How do you grip a helical surface where oily side chains lie interleaved with charged ones? That is the problem posed by our target, a DUF4890 domain-containing protein from Bacteroidales. Its leucines, methionines and tyrosines sit among arginines, lysines and acidic residues, and covering a charge costs energy unless something replaces the water around it.

Here is the target: MKSTFRILLFIMTITFCGVNAYAQKDNRQRMTREQLAETQAKYITKEMAMDDVTAEKFIKTFCQFQKDVWALGPRPKRDSSNRSEAEAEQALEERFSHSQKILNLRKKYYIEYSKFLTPKQIEQVYKLEKEIMDRLYYRSQKRKNHQK

And here is our starting minibinder, 73 residues long: DLDNITISELAELMAEVLSEEEILEEMATVYESDQAIMPGLFSPVSVRFLRNLLNGEDTSLTDEEEEEMAKPV

A model of the two together, with the target as the first chain:
């Protein structure tokens, strides 16, 4: 528990501190989120047996999708029990807006993938994305149970 | 190495790199697409509708197209 919290604090500190010379050393041991997205994309291209040309297009497109999602920021927090009616309305509107933006990005990138993939291939891409997340979720729950 | 990564190794790597909050956020992004919240999400009609919406173009649907988008998965 404390080790996981220290890792999260470390990442947040790096994000806020910027690029000071004294902090540069911490980045050498950590894969960037962009490099991780590229690794995930490469896994998908291998599982689908994409040829080299298609794989290159997919990796670039998938990584750009991830960057666009990150630029939206995190989903608004769902609840505050002591809000005014106006604050509750605003929170609902922000939640709806964020979900709509995610959906719009998904459909935008469906169009981008369709330039070099068939609809069934794109369905397989989404299936593999889900399988990766399922595996990650299962692994995360396994670690949480061991901490207890 | 990373070019031949298994799904188990990929999940371990993601767990090392991503915070718990980042993991949950990425999962939400993936699972929203997997749910049948918008019937026809992956249909040609849905793709054209969203492309036109994003480009500020005409998003009118015929009665048949509206019915297609409303179908349950």
């Amino acid at each position: 528990m404390k080790s996981t919290f220290r890792i999260l604090l470390f990442i947040m500190t790096i994000t806020f501190c910027g690029v000071n010379a004294y902090a540069q050393k911490d980045n050498r041991q950590r894969m960037t989120r962009e490099q991780l997205a590229e690794t995930q994309a490469k896994y998908i291209t291998k599982e689908m047996a994409m040829d080299d040309v298609t794989a290159e297009k997919f990796i670039k497109t998938f990584c750009q999708f991830q960057k666009d999602v990150w630029a939206l920021g995190p989903r608004p927090k769902r609840d505050s029990s002591n809000r005014s009616e106006a604050e509750a309305e605003q929170a609902l509107e922000e939640r709806f807006s964020h979900s709509q933006k995610i959906l719009n990005l998904r459909k935008k990138y469906y169009i981008e993938y369709s330039k070099f993939l068939t609809p069934k291939q794109i369905e397989q891409v989404y299936k593999l994305e889900k399988e990766i997340m399922d595996r990650l979720y299962y692994r995360s729950q396994k670690r949480k149970n061991h901490q207890k | 190495d990373l070019d031949n990564i298994t799904i188990s190794e990929l999940a371990e790597l993601m767990a090392e790199v991503l915070s718990e909050e980042e993991i949950l956020e990425e999962m939400a992004t993936v699972y929203e697409s997997d749910q049948a919240i918008m019937p026809g999400l992956f249909s040609p009609v849905s793709v054209r509708f969203l492309r036109n919406l994003l480009n500020g173009e005409d998003t009118s649907l015929t009665d048949e197209e509206e019915e297609e988008m409303a179908k349950p998965v």

Every structure and binding effect we discuss is a computed estimate that experiments would have to confirm. Each variant is compared with the current lead, the best design so far.

## M27R

With M27R applied, predicted binding to the target is reduced. Met27, in the binder's second helix, lies against the target's Met133 and Tyr137. Arginine keeps the tyrosine but loses the methionine, and the binder's whole pose shifts. A charged tip probably suits this nonpolar patch poorly, so we keep Met27.

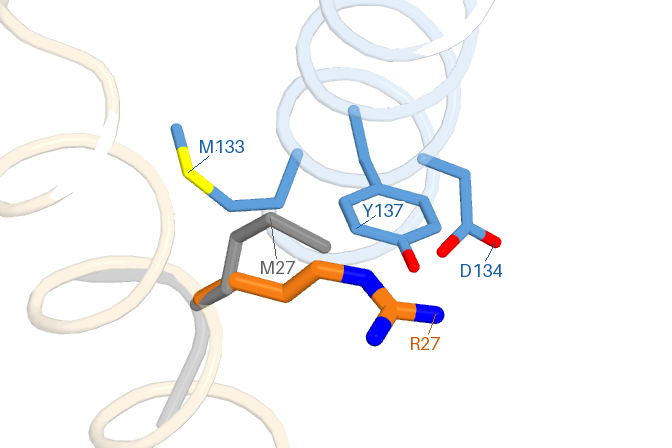
M27R, with the old side chain gray, the new one orange, and target Met133, Asp134 and Tyr137 blue. Only one of the repeated predictions is pictured each time, with dashes for its possible hydrogen bonds; the discussion ignores those that don't recur across predictions.

## E66L

E66L makes the binder hold the target better, by prediction. Glu66, in the binder's fourth helix, has no steady partner, whereas leucine nestles against the target's Tyr137, Tyr138 and Gln141. Covering those rings plausibly supplies the gain, although other contacts rearrange too, including a new hydrogen bond from binder Glu20 to target Gln141. This variant becomes the current lead.

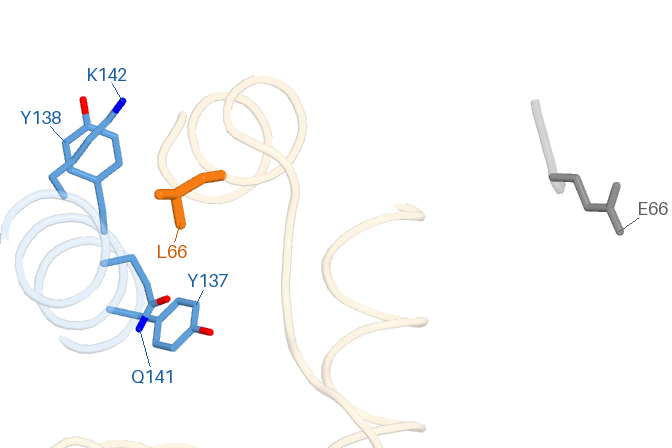
E66L, with the old binder laid onto the new pose, beside target Tyr137, Tyr138, Gln141 and Lys142.

## L66Y

Built from the current lead, the L66Y variant is predicted to be the weaker binder. Tyrosine keeps the target's Tyr138 but trades Tyr137 and Gln141 for Asp134 and Arg135, hydrogen bonding to the arginine. Next door, binder Glu67 loses its hold on target Tyr138. The larger ring seems unable to sit where leucine does, and Leu66 stays.

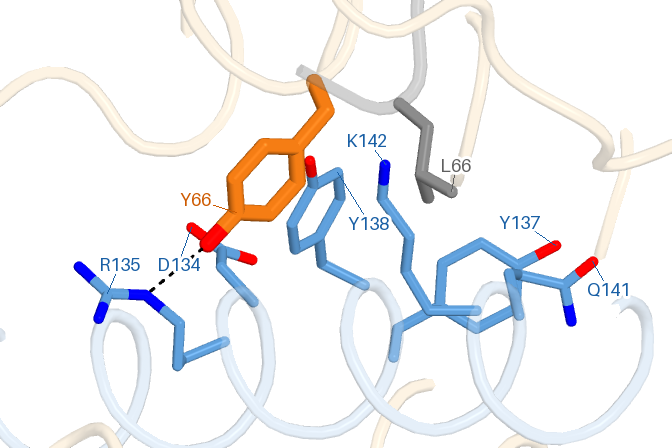
L66Y among target Asp134, Arg135, Tyr137, Tyr138, Gln141 and Lys142.

## I5W

With I5W, binding is expected to be maintained. Ile5, in the binder's opening loop, rests on the target's Thr39 and Tyr43, while tryptophan only grazes Tyr43. Far along the chain, the backbone of binder Val73 gains a hydrogen bond to target Glu131, which may compensate. We keep Ile5.

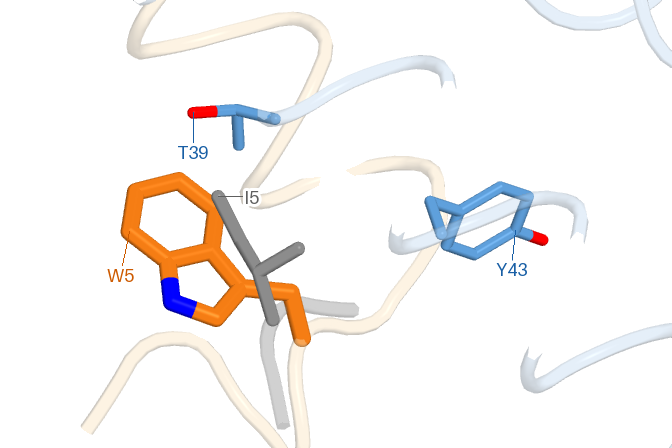
I5W beside target Thr39 and Tyr43.

## E12W

E12W makes no appreciable difference to modelled binding. Glu12, in the binder's first helix, forms a salt bridge with target Arg139. Tryptophan gives up the charge pair, still leans on that arginine, and reaches Thr4, Ile7 and Leu8 near the target's amino terminus. Touching more of the target does not guarantee an advantage, and Glu12 remains.

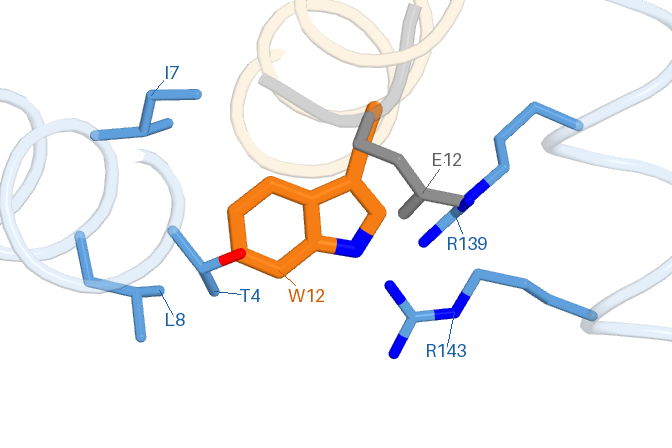
E12W with target Thr4, Ile7, Leu8, Arg139 and Arg143.

## E67F

The E67F variant is computed to be neither stronger nor weaker than the current lead. Glu67, in the binder's fourth helix, lies against target Tyr138, hydrogen bonds to it, and pairs with target Lys142. Phenylalanine merely brushes Tyr138. The contacts don't explain why these losses are tolerated. Glu67 stays.

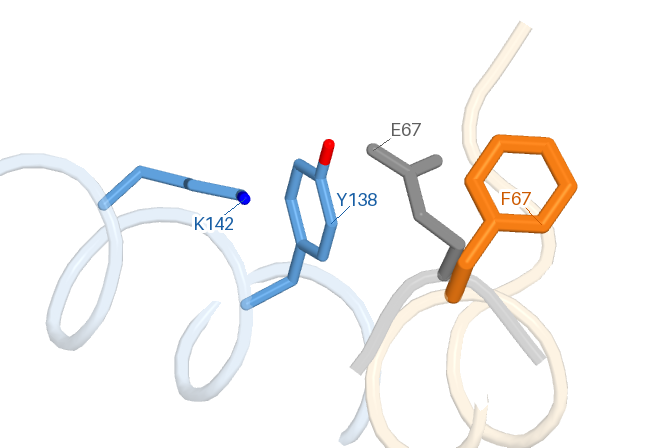
E67F beside target Tyr138 and Lys142.

## D63E

With D63E in place, predicted binding holds steady. Asp63, also in the binder's fourth helix, scarcely reaches the target's Lys142 and Asn145. Glutamate, one carbon longer, makes a salt bridge with the lysine. Water competes for such charges, which may be why the pair adds little. We retain Asp63.

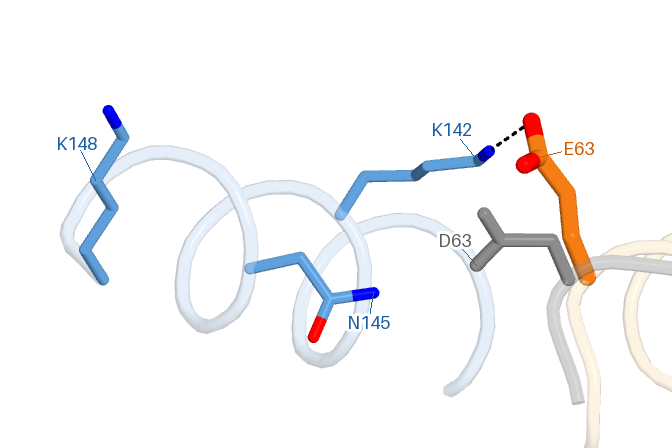
D63E near target Lys142, Asn145 and Lys148.

## I23V

I23V leaves the binder's expected affinity about the same. Ile23, in its second helix, touches target Leu136, and the smaller valine touches Tyr137 and Ser140 as well. A broader fit may balance the lost carbon, but we do not carry this mutation forward.

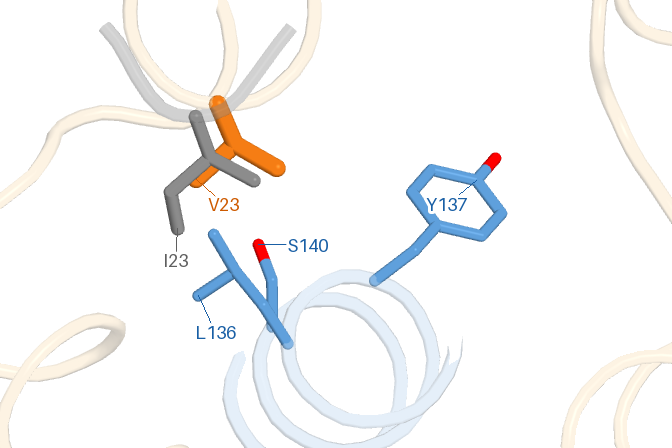
I23V with target Leu136, Tyr137 and Ser140.

## L41G

Set against the current lead, the L41G variant is the weaker binder in the prediction. Leu41, in a binder loop, lies along the target's Lys127 and Lys130, and its backbone hydrogen bonds to Lys130. Glycine keeps only a glancing contact with Lys130. Remember that lysine has a long hydrocarbon stem: uncovering those stems, and perhaps loosening the loop, would account for the loss. Leu41 stays.

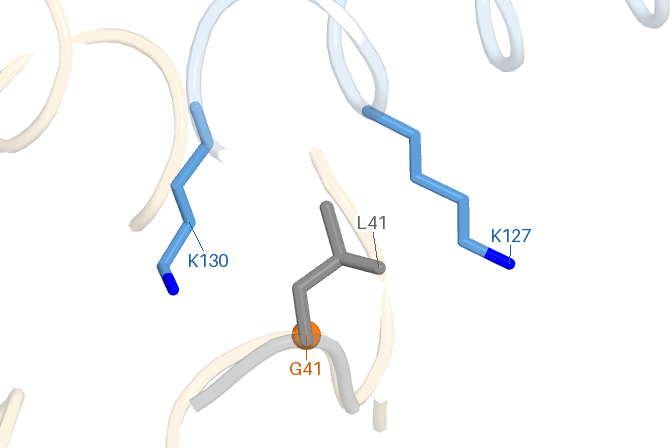
L41G beside target Lys127 and Lys130.

## A70L

With A70L applied, modelled binding is enhanced. Ala70, in the binder's fourth helix, reaches only target Tyr138, while leucine also spans Asp134 and Arg135. Nearby, binder Leu61 picks up target Tyr137, and binder Met69 picks up target Asp134. The longer side chain apparently fills space that alanine leaves open. The current lead now carries E66L/A70L.

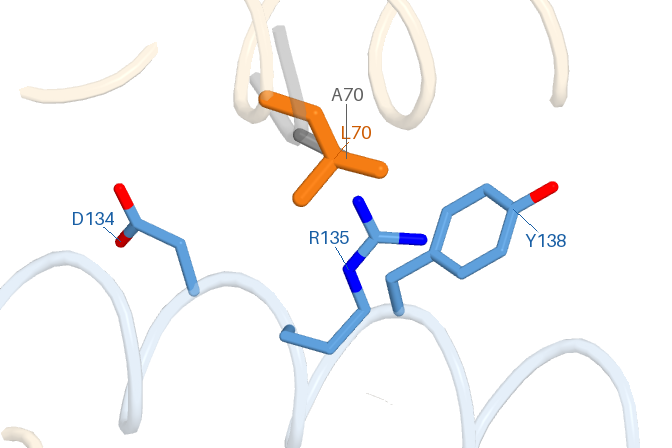
A70L with target Asp134, Arg135 and Tyr138.

## Y31F

Y31F makes the design bind no differently, according to the prediction. Tyr31, in the binder's second helix, rests on target Lys130 and hydrogen bonds to Asp134. Without the hydroxyl that bond disappears, but the ring adds contacts with the target's Glu129 and Met133. It looks like an even trade, and we keep Tyr31.

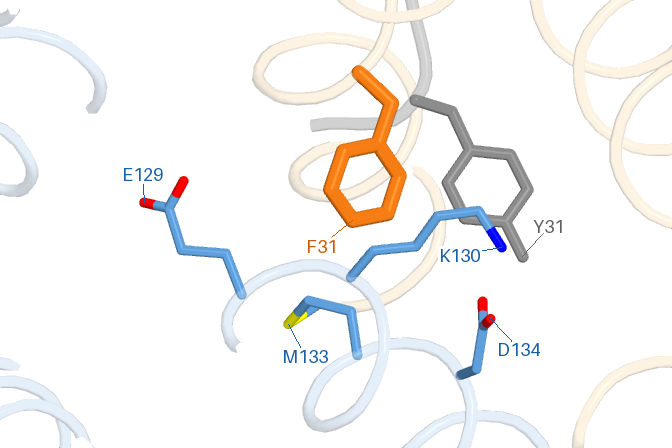
Y31F among target Glu129, Lys130, Met133 and Asp134.

## I37Q

The I37Q variant is expected to bind more weakly than the current lead. Ile37, in the binder's second helix, only skims target Tyr126, and glutamine finds no lasting partner. So small a change in contacts hardly explains the result, especially with others gained elsewhere. Isoleucine may help support the binder's local structure, and it stays.

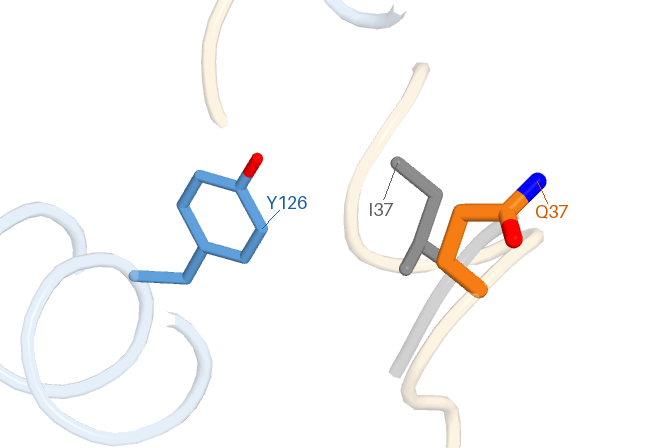
I37Q near target Tyr126.

## D34L

With D34L, computed binding improves. Asp34, in the binder's second helix, has a salt bridge to target Arg106, but also sits close to the negative charge of target Glu129. Leucine instead settles against the target's Arg106 and Tyr126, and binder Ile37 now reaches that arginine too. Relief from repulsion, together with nonpolar contact, probably outweighs the lost bridge. The current lead becomes D34L/E66L/A70L.

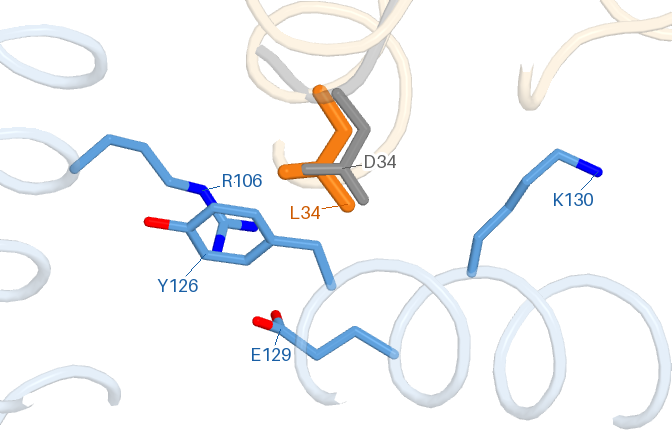
D34L among target Arg106, Tyr126, Glu129 and Lys130.

## E12N

E12N leaves the binder's predicted grip about where it is. Back in its first helix, asparagine replaces the salt bridge and side-by-side contact with target Arg139 by a hydrogen bond. Taken with the tryptophan variant, this suggests that the charge here is dispensable. The current lead keeps Glu12.

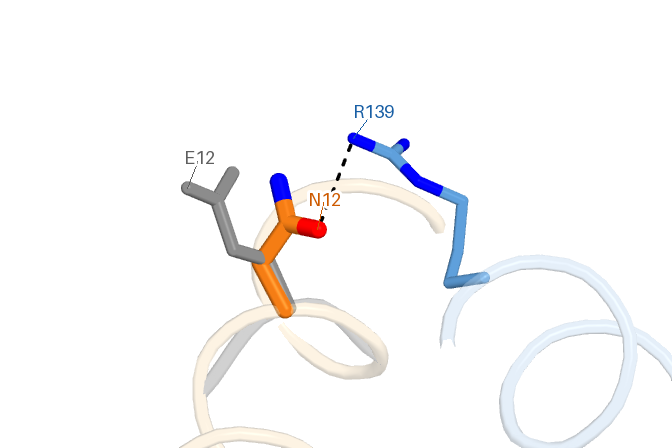
E12N beside target Arg139.

## M27L

Made from the current lead, the M27L variant is modelled as neither stronger nor weaker. Leucine meets the target's Met133 and Tyr137 from the binder's second helix, just as methionine does. Recall that arginine lets go of Met133: this position seems to need nonpolar character more than one exact shape. Met27 remains.

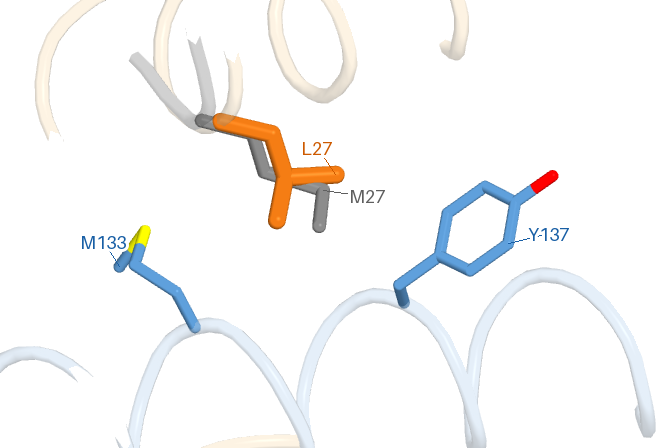
M27L with target Met133 and Tyr137.

## L66P

With L66P applied, we expect reduced binding. Of leucine's target partners, Tyr137, Tyr138 and Gln141, proline retains only Tyr138, and binder Asp63 loses a salt bridge that it makes to target Lys142 in the current lead. Proline has less reach and lacks the backbone NH that a helix uses, so it may also distort the binder's fourth helix. We keep Leu66.

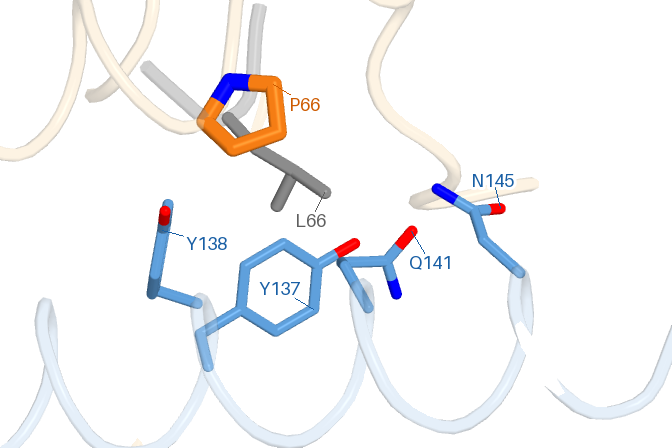
L66P beside target Tyr137, Tyr138, Gln141 and Asn145.

## L24Y

L24Y has no clear effect on computed binding. Leucine and tyrosine both rest on target Tyr137 from the binder's second helix, and the ring finds no extra partner. Elsewhere, the backbone of binder Leu54 gains a hydrogen bond to target Arg95, while binder Glu22 loses its salt bridge to target Arg33. Leu24 stays.

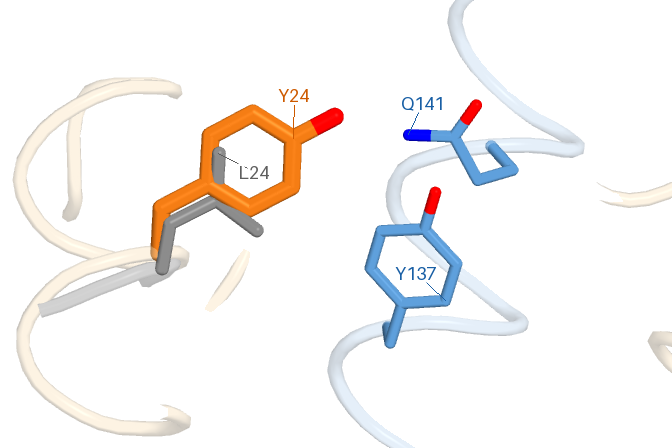
L24Y near target Tyr137 and Gln141.

## What this target wants

The best design overall carries D34L/E66L/A70L and is predicted to bind far better than the start, with a confidently modelled interface.

Here is its sequence: DLDNITISELAELMAEVLSEEEILEEMATVYESLQAIMPGLFSPVSVRFLRNLLNGEDTSLTDEELEEMLKPV

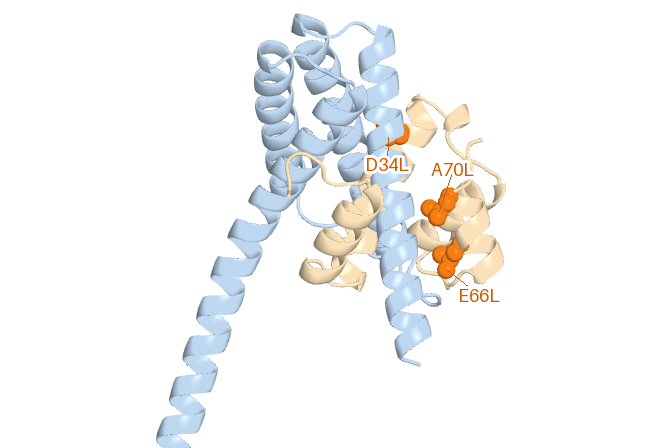
The final complex, with the target pale blue, the binder pale orange, and the side chains changed by D34L/E66L/A70L as orange spheres.

So what do the predictions favor? Above all, they favor medium-sized aliphatic side chains laid against the target's tyrosines and their charged neighbors. Leucines at binder positions 66 and 70 cover the target's Tyr137, Tyr138 and Arg135 between them. At binder position 34, leucine suits the target's Arg106 and Tyr126 better than an aspartate close to Glu129 does.

Around these, the predictions favor keeping methionine or leucine at binder position 27, isoleucine at 37, and leucine at 41 along the target's lysines. The binder's Ile7, Leu10 and Met14 also carry the modelled interface, together covering the target's Leu36, Tyr43, Ile132 and Leu136, though no variant tests them. Binder positions 5, 12, 23, 24, 31, 63 and 67 tolerate the mutations tried, and neither an extra ring nor an extra salt bridge brings a predicted gain there.

As for what to avoid in the binder, the predictions argue against arginine at 27, glutamine at 37 and glycine at 41. At 66, glutamate, tyrosine and proline all fall short of leucine in modelled binding, which points to a nonpolar, helix-friendly side chain that can touch the target's Tyr137 and Tyr138 at once.